The starting design was a nanobody modelled against a GntR family transcriptional regulator from Bradyrhizobium. All structures and effects described here were computed, with outcomes judged at the predicted interface rather than measured. Residues are numbered sequentially along each chain, not by an antibody scheme.

Target: MISKGGDKTNFESSIRAVERETLNDRVYRELRTMIMSGGFVPGAEMKLRTLAQSLHVSLMPVRDAIGRLVVERALKMLPNHRVIVPEITIDEFLEIRRVRILLEGEAAALACAHIGTDGIAELKRLHEKIKSLGTNKQRQFWALNQEFHFTIYEAAKSPLLLSIIESLWLQIGPVFNQIPMNLTSEGARGHQRIITALSSRDAKAARAALTEDLMKGGDRVIATLIQDKQPAG

Starting design: QVQLQESGGGLVQAGGSLRLSCAASGSISSIEVMTWYRQAPGKQREWVATMSSYGYILYASSVEGRFTLSRDNAKNTVYLQMNSLKPEDTAVYYCNLYTEGSEYWGQGTQVTVSS

Structure prediction before any mutation:
């Protein structure tokens, strides 16, 4: 509860005016986050009416959000004007992962200088939530995993770097939905190594731990994409 | 710049074993994905098994339990141990490697399993 009436004088004296987020911006951000966290499968058609119903909004905010996502290349408009979640090839995934390693590794290293005790506590909380998920909670797992990673990247205090990393996650996020998820001790050890490196302010270890996490997390995606590469019959 | 050379193919009776090797001309320590494919006469090339950089391994259902992937970084070589071979395993086996942003193919090695 953040609405306690206690020592509000400190809070009120430090409040600065914030710009109100429009409905269109909220719909856009919700769809964007769903894409980054695997909320849509590759090839899925973006059906305006269904999305508007699910989000409890009219069609216009959804149409505008989809248009923005097409410009960002997170979605693809087909010649027949249908909009789909793009499919990704093994070559594209491997290239994106190589770029992710460079940029997200750097973000993890930079986060060592800036992440505070509250940030470390948040990473631990997210990690424990991920560990507590049941085996049929795939959507929640990928959403929490996305949140875990971006807590780190936001701590890097580099808005341009964050923006580029987001664009990469928009392209690979849908593939996560296609992977059967089982929480393993290997995944838990990977997240723990990242937390340990950040807690120690060890930039080299943070970069290495993040790199290892991206490589291991991608192994199952690669196997799925290779299976789908089978010749047409 | 990486060149792949498969070896270890040959003629074997059903129930027998072979070990295929895929030797690389350079280091394989940065391997992203290694895959064996096979192609029987008149058929499409099919996926057999994949190993990714941190040792996650997946096998086609037709070979699971009989085939084993491994690697030896000191020799820059990956292996496919094939046990309990069947006539249906007869094919040319191809090694495929993704490393340092590039895809490489070997020339293939023939495996023939007689009944």

The nanobody sat across two helical stretches of the target. Along one, CDR2 residues Tyr54, Tyr56 and Leu58 covered the target from Glu212 to Ala223, Ser52 hydrogen-bonded to target Asp219, and the binder's Trp47 and Thr50 met target Ile226. Along the other, CDR1 Glu32 formed a salt bridge with target Arg98, and CDR3 Tyr98 lay against target Ile90 and Leu94. Each variant's mutations were made in the nanobody and compared with the parent, the best design so far.

## Variant 1: positions 35 and 58

The pair p.Thr35Tyr + p.Leu58Phe was predicted to weaken binding greatly, and no reliable complex emerged. In the parent, Thr35 in CDR1 grazed target Ile226, and Leu58 rested on target Ala223. Either aromatic ring may have crowded the helix, but their effects could not be separated.

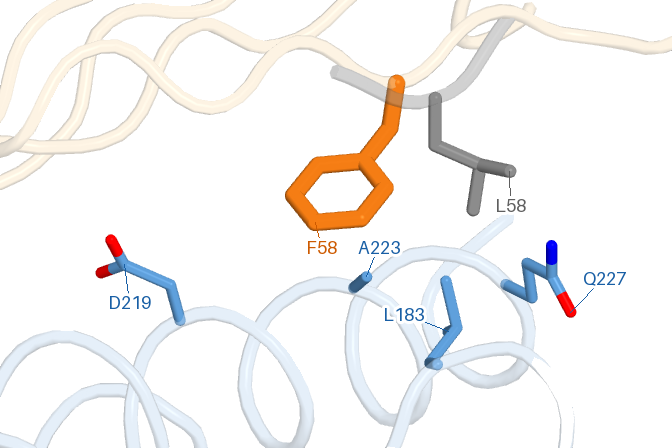
The p.Leu58Phe site with target Leu183, Asp219, Ala223 and Gln227, showing the old side chain in gray, the new in orange and target residues in blue. Here and below, any dashes link polar atoms that lie close in one sampled model; a bond that most other predictions lack is treated as absent in the text.

## Variant 2: position 52

With p.Ser52Thr, the modelled interaction got stronger. Threonine kept serine's hydrogen bond to target Asp219 and added contact with target Ile222. Its extra methyl group probably supplied nonpolar packing while leaving the hydroxyl in place. This variant became the parent.

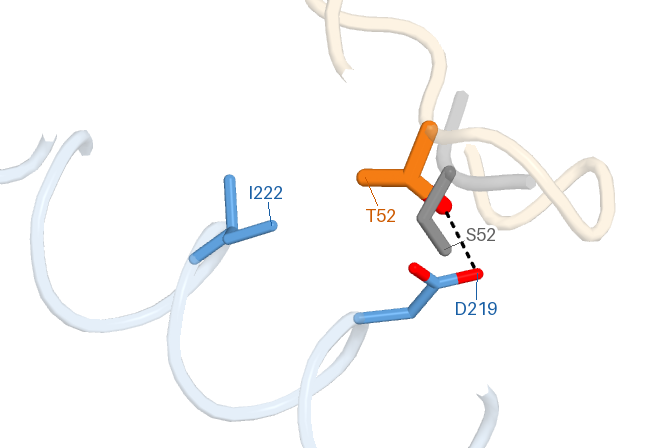
The p.Ser52Thr site with target Asp219 and Ile222.

## Variant 3: position 53

The mutation p.Ser53Gly left predicted binding essentially unchanged. Ser53 in CDR2 had also hydrogen-bonded to target Asp219, which glycine only brushed. That bond appeared dispensable, perhaps because Thr52 already engaged the same carboxylate. The parent kept serine.

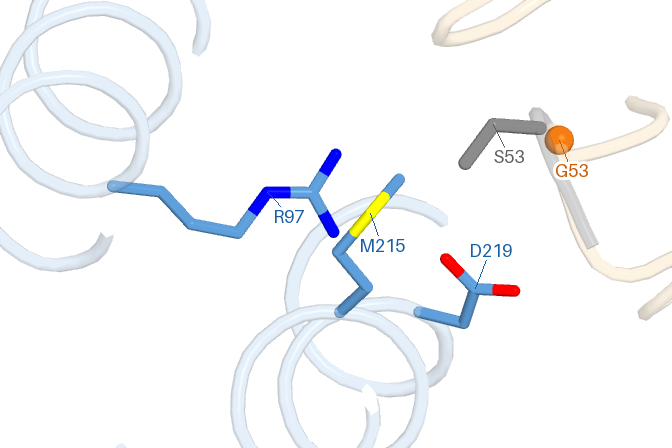
The p.Ser53Gly site with target Arg97, Met215 and Asp219.

## Variant 4: positions 50 and 54

Combining p.Thr50Tyr + p.Tyr54Asp was predicted to impair binding severely, leaving the placement uncertain. Thr50 had contacted target Ile226, while Tyr54 lay along target Glu212, Met215 and Lys216, its backbone hydrogen-bonded to Asp219. Tyrosine might have overfilled the first site, and aspartate replaced a broad ring with a negative charge near acidic target residues. Either could have been responsible.

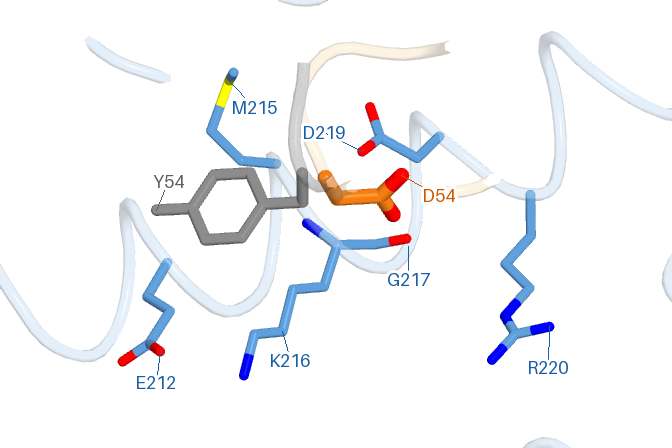
The p.Tyr54Asp site, overlaid on the parent's pose, with target Glu212, Met215, Lys216, Asp219 and Arg220.

## Variant 5: position 52

The p.Thr52Arg variant was predicted to bind far more weakly and could not be placed with confidence. Arginine can pair with aspartate, but threonine had fitted closely against target Asp219 and Ile222. The long side chain probably lacked room, whatever its charge offered.

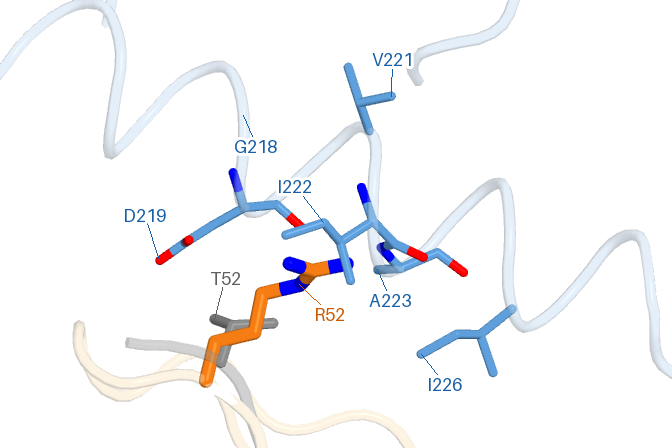
The p.Thr52Arg site, overlaid on the parent's pose, with target Asp219, Ile222, Ala223 and Ile226.

## Variant 6: position 98

After p.Tyr98Thr, the modelled interaction got much weaker, with no dependable binding geometry. The binder's tyrosine had hydrogen-bonded to target Asp91 and pressed against both it and Leu94. Threonine also carries a hydroxyl, but likely lacked the reach and ring surface to replace those contacts.

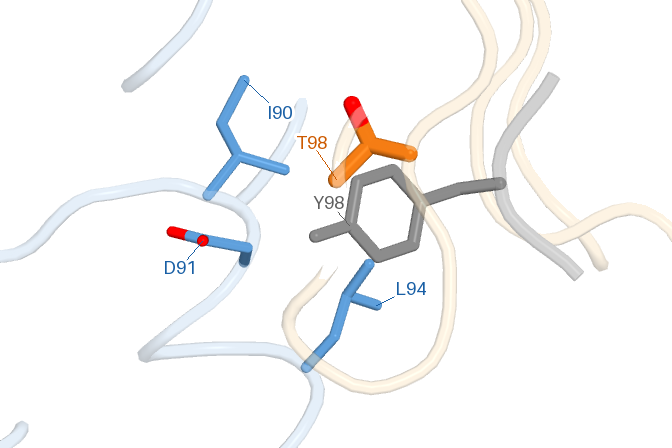
The p.Tyr98Thr site with target Ile90, Asp91 and Leu94.

## Variant 7: position 33

Introducing p.Val33Ala was predicted to improve binding. Valine in CDR1 had packed against target Ile222, whereas alanine only skimmed Ile222 and Ile226. Elsewhere, the binder's Thr52 gained contact with target Ala223, and its Tyr98 with target Ile226. Tyr98 lost its hold on target Asp91, and binder Glu32 its salt bridge to target Arg98. The smaller residue may have let the nanobody settle more favorably on the helix. Ala33 was carried forward.

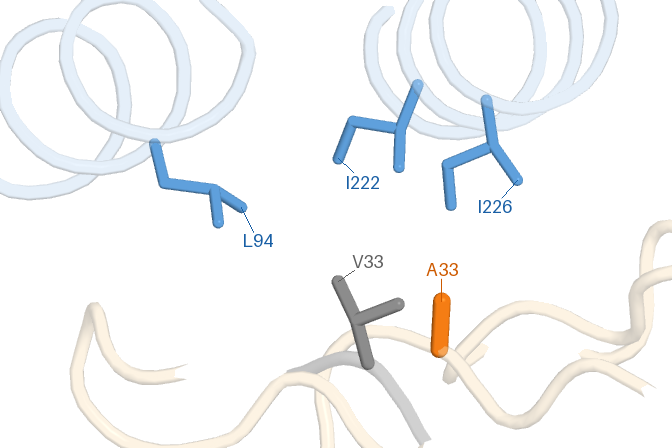
The p.Val33Ala site with target Leu94, Ile222 and Ile226.

## Variant 8: position 52

The substitution p.Thr52Asn was predicted to weaken binding sharply and yielded no trustworthy pose. Threonine had hydrogen-bonded to target Asp219 and nestled against Ala223. Asparagine can also donate hydrogen bonds, but its larger, planar amide probably suited this confined site poorly.

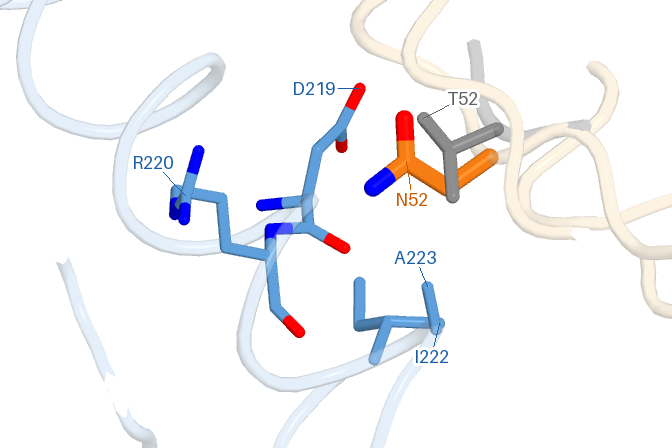
The p.Thr52Asn site, overlaid on the parent's pose, with target Asp219, Arg220, Ile222 and Ala223.

## Variant 9: position 100

Predicted binding stayed about level with p.Glu100Pro. This CDR3 glutamate had made no consistent target contact, while proline leaned on target Arg98. The binder's Glu32 gained a salt bridge to target Arg97, and its Ser53 lost the hydrogen bond to target Asp219. With no clear net gain, the parent was retained.

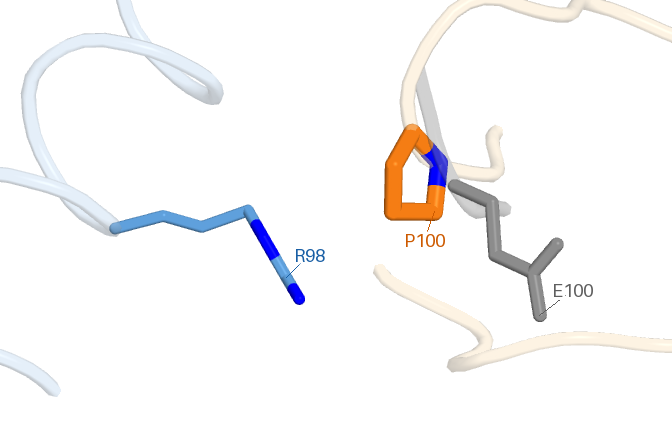
The p.Glu100Pro site with target Arg98.

## Variant 10: positions 52 and 58

Together, p.Thr52Ala + p.Leu58Phe were predicted to impair binding heavily. Alanine still touched target Asp219 but could not supply the side-chain hydrogen bond. Leucine had contacted target Ala223 and Gln227; phenylalanine instead met Asp219, Arg220 and Ala223. The binder's Tyr56 lost target Ala223, and its Thr35 and Tyr98 lost target Ile226. Both the missing hydroxyl and the intruding ring were plausible causes.

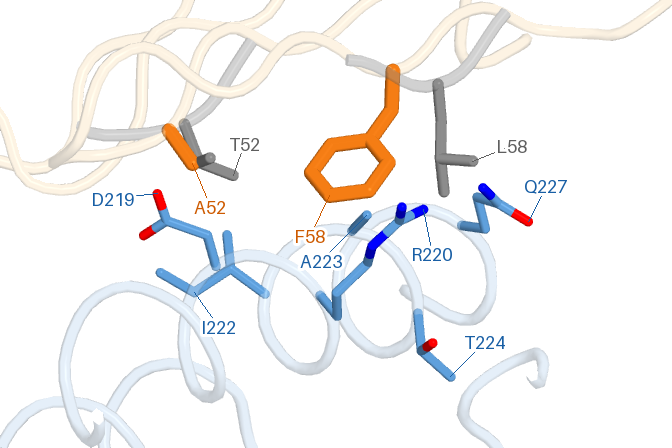
The p.Thr52Ala + p.Leu58Phe sites with target Asp219, Arg220, Ile222, Ala223 and Gln227.

## Variant 11: positions 58 and 101

The variant carrying p.Leu58Phe + p.Gly101Asn was predicted to bind much more weakly. Phenylalanine kept target Ala223 but traded Gln227 for Leu183, and asparagine in CDR3 lost glycine's light contact with target Asp91 and Arg98. The nanobody shifted, and its Thr50, Thr52 and Tyr56 each lost packing on the helix. Phe58 had now accompanied three large predicted losses, making it suspect, although it was never tested alone.

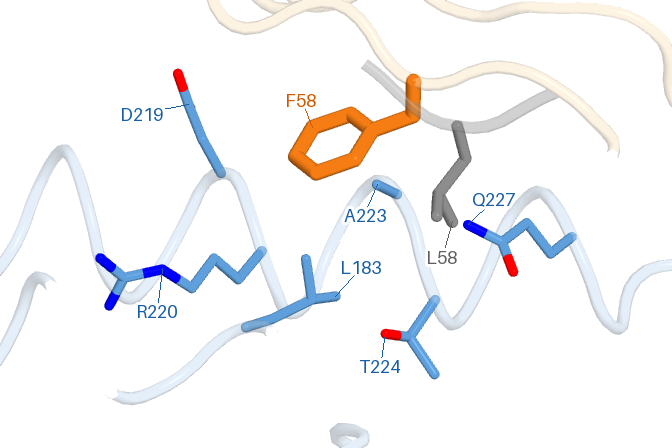
The p.Leu58Phe site with target Leu183, Arg220, Ala223 and Gln227.

## Variant 12: positions 58 and 103

With p.Leu58Ile + p.Glu103Thr, the modelled interaction became far weaker. Isoleucine, which branches nearer the backbone than leucine, scarcely reached target Ala223 and Gln227. Threonine removed CDR3's salt bridge to target Lys229. The binder's Tyr98 also lost target Lys229 and Ile226, though it regained its hydrogen bond to target Asp91. Looser packing, the lost charge pair or both could have accounted for the result.

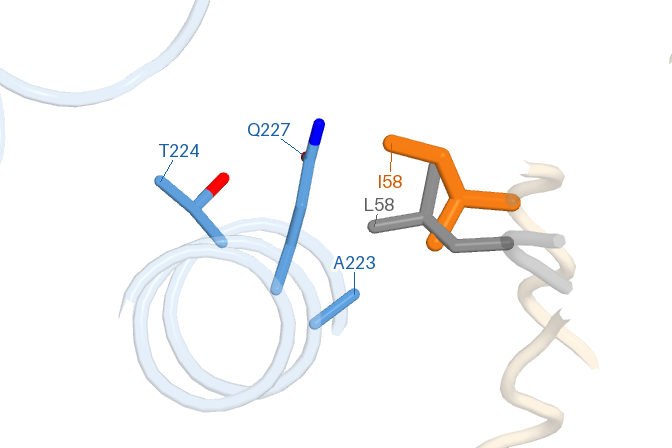
The p.Leu58Ile site with target Ala223, Thr224 and Gln227.

## Variant 13: positions 100 and 102

The pair p.Glu100Pro + p.Ser102Gly was predicted to strengthen binding. Neither original CDR3 residue had consistently touched the target. Proline now rested on target Arg98, and glycine lightly met target Asp91. The binder's Glu32 recovered its salt bridge to target Arg98, and its Tyr98 again packed against target Asp91. Proline alone had been neutral in the same parent, so glycine appeared necessary, perhaps letting the loop bend around the rigid proline. Both mutations entered the parent.

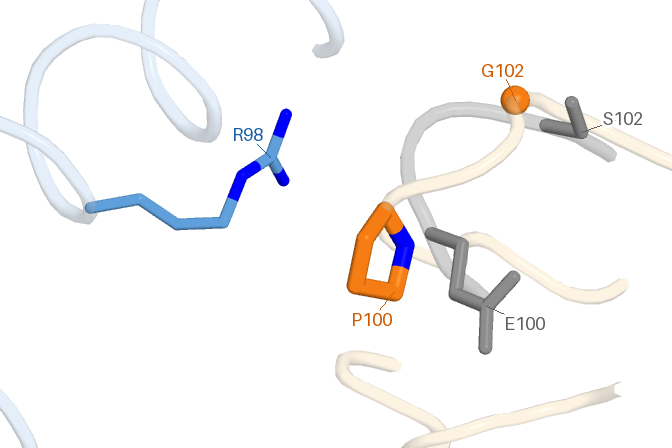
The p.Glu100Pro + p.Ser102Gly sites with target Arg98.

## Variant 14: position 56

Making p.Tyr56His was predicted to weaken binding substantially. Tyrosine had spanned target Asp219, Arg220 and Ala223, but histidine retained only Arg220. Across the interface, binder Glu32 lost its salt bridge to target Arg98. The smaller, more polar ring apparently covered too little of the helix.

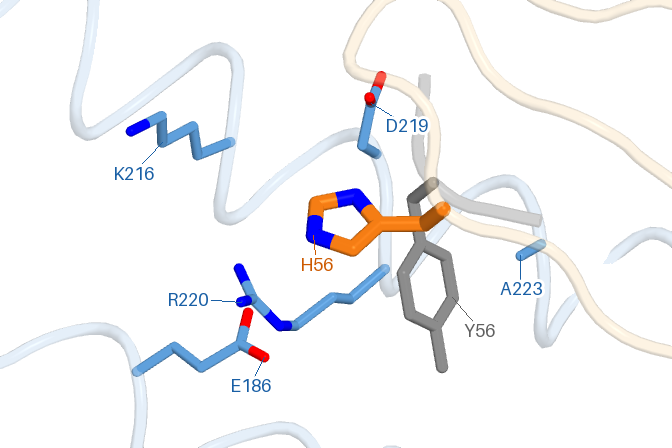
The p.Tyr56His site with target Glu186, Lys216, Asp219, Arg220 and Ala223.

## Variant 15: positions 50 and 53

For p.Thr50Trp + p.Ser53Lys, the modelled interaction got much weaker, and no convincing complex was found. Thr50 had sat against target Ile226, and Ser53 had hydrogen-bonded to target Asp219. As in variant 4, a large ring at position 50 may have caused crowding, although the long lysine could also have interfered.

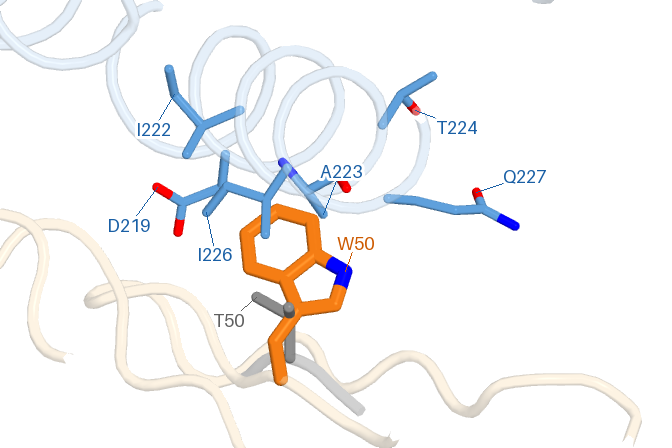
The p.Thr50Trp site, overlaid on the parent's pose, with target Ile222, Ala223, Ile226 and Gln227.

## Variant 16: positions 58 and 99

The combination p.Leu58Lys + p.Thr99Asp made little difference to predicted binding. Lysine preserved leucine's contact with target Ala223 and added hydrogen bonds to target Thr224 and Gln227. Aspartate in CDR3 lost threonine's faint contact with target Arg98, as binder Glu32 lost its packing there. Gains and losses may have cancelled, and the parent stood.

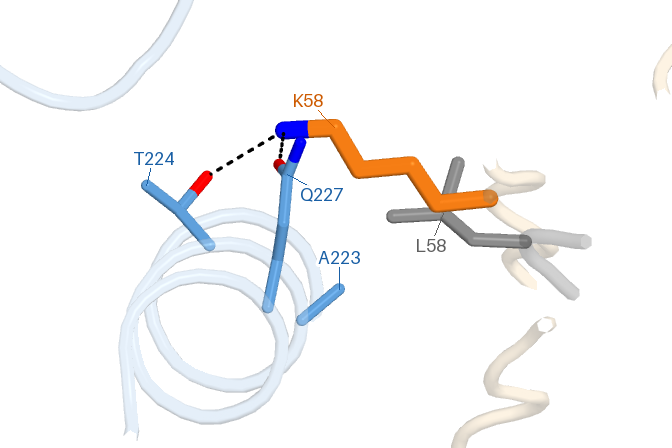
The p.Leu58Lys site with target Ala223, Thr224 and Gln227.

## The final design

The best design was variant 13, carrying p.Val33Ala + p.Ser52Thr + p.Glu100Pro + p.Ser102Gly. It was predicted to bind far more tightly than the starting design, with a confidently modelled interface.

Final design: QVQLQESGGGLVQAGGSLRLSCAASGSISSIEAMTWYRQAPGKQREWVATMTSYGYILYASSVEGRFTLSRDNAKNTVYLQMNSLKPEDTAVYYCNLYTPGGEYWGQGTQVTVSS

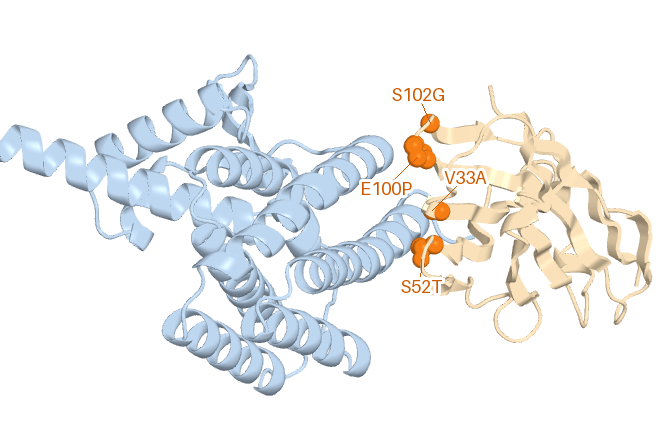
The final complex, with the target in pale blue, the binder in pale orange and side chains that differ from the start as orange spheres.

The predictions favored a close fit along the target helix bearing Asp219, Ala223 and Ile226. On the binder, that meant threonine at 52, offering a hydroxyl to target Asp219 with little bulk, a small alanine at 33, and tyrosine at 56 to cover the helix. Tyrosine at binder position 98 linked target Ile226 to the patch around Leu94. Proline at 100 with glycine at 102 suited CDR3, while the binder's Glu32 and Glu103 complemented target Arg97, Arg98 and Lys229. Binder position 53 tolerated glycine, and 58 accepted leucine or, in one pairing, lysine.

The predictions argued most directly against arginine or asparagine at binder position 52 and against shrinking the binder's Tyr56 or Tyr98. Aromatic rings at 35, 50 or 58, and replacement of Tyr54 or Glu103, also looked best avoided, though that evidence came only from paired mutations.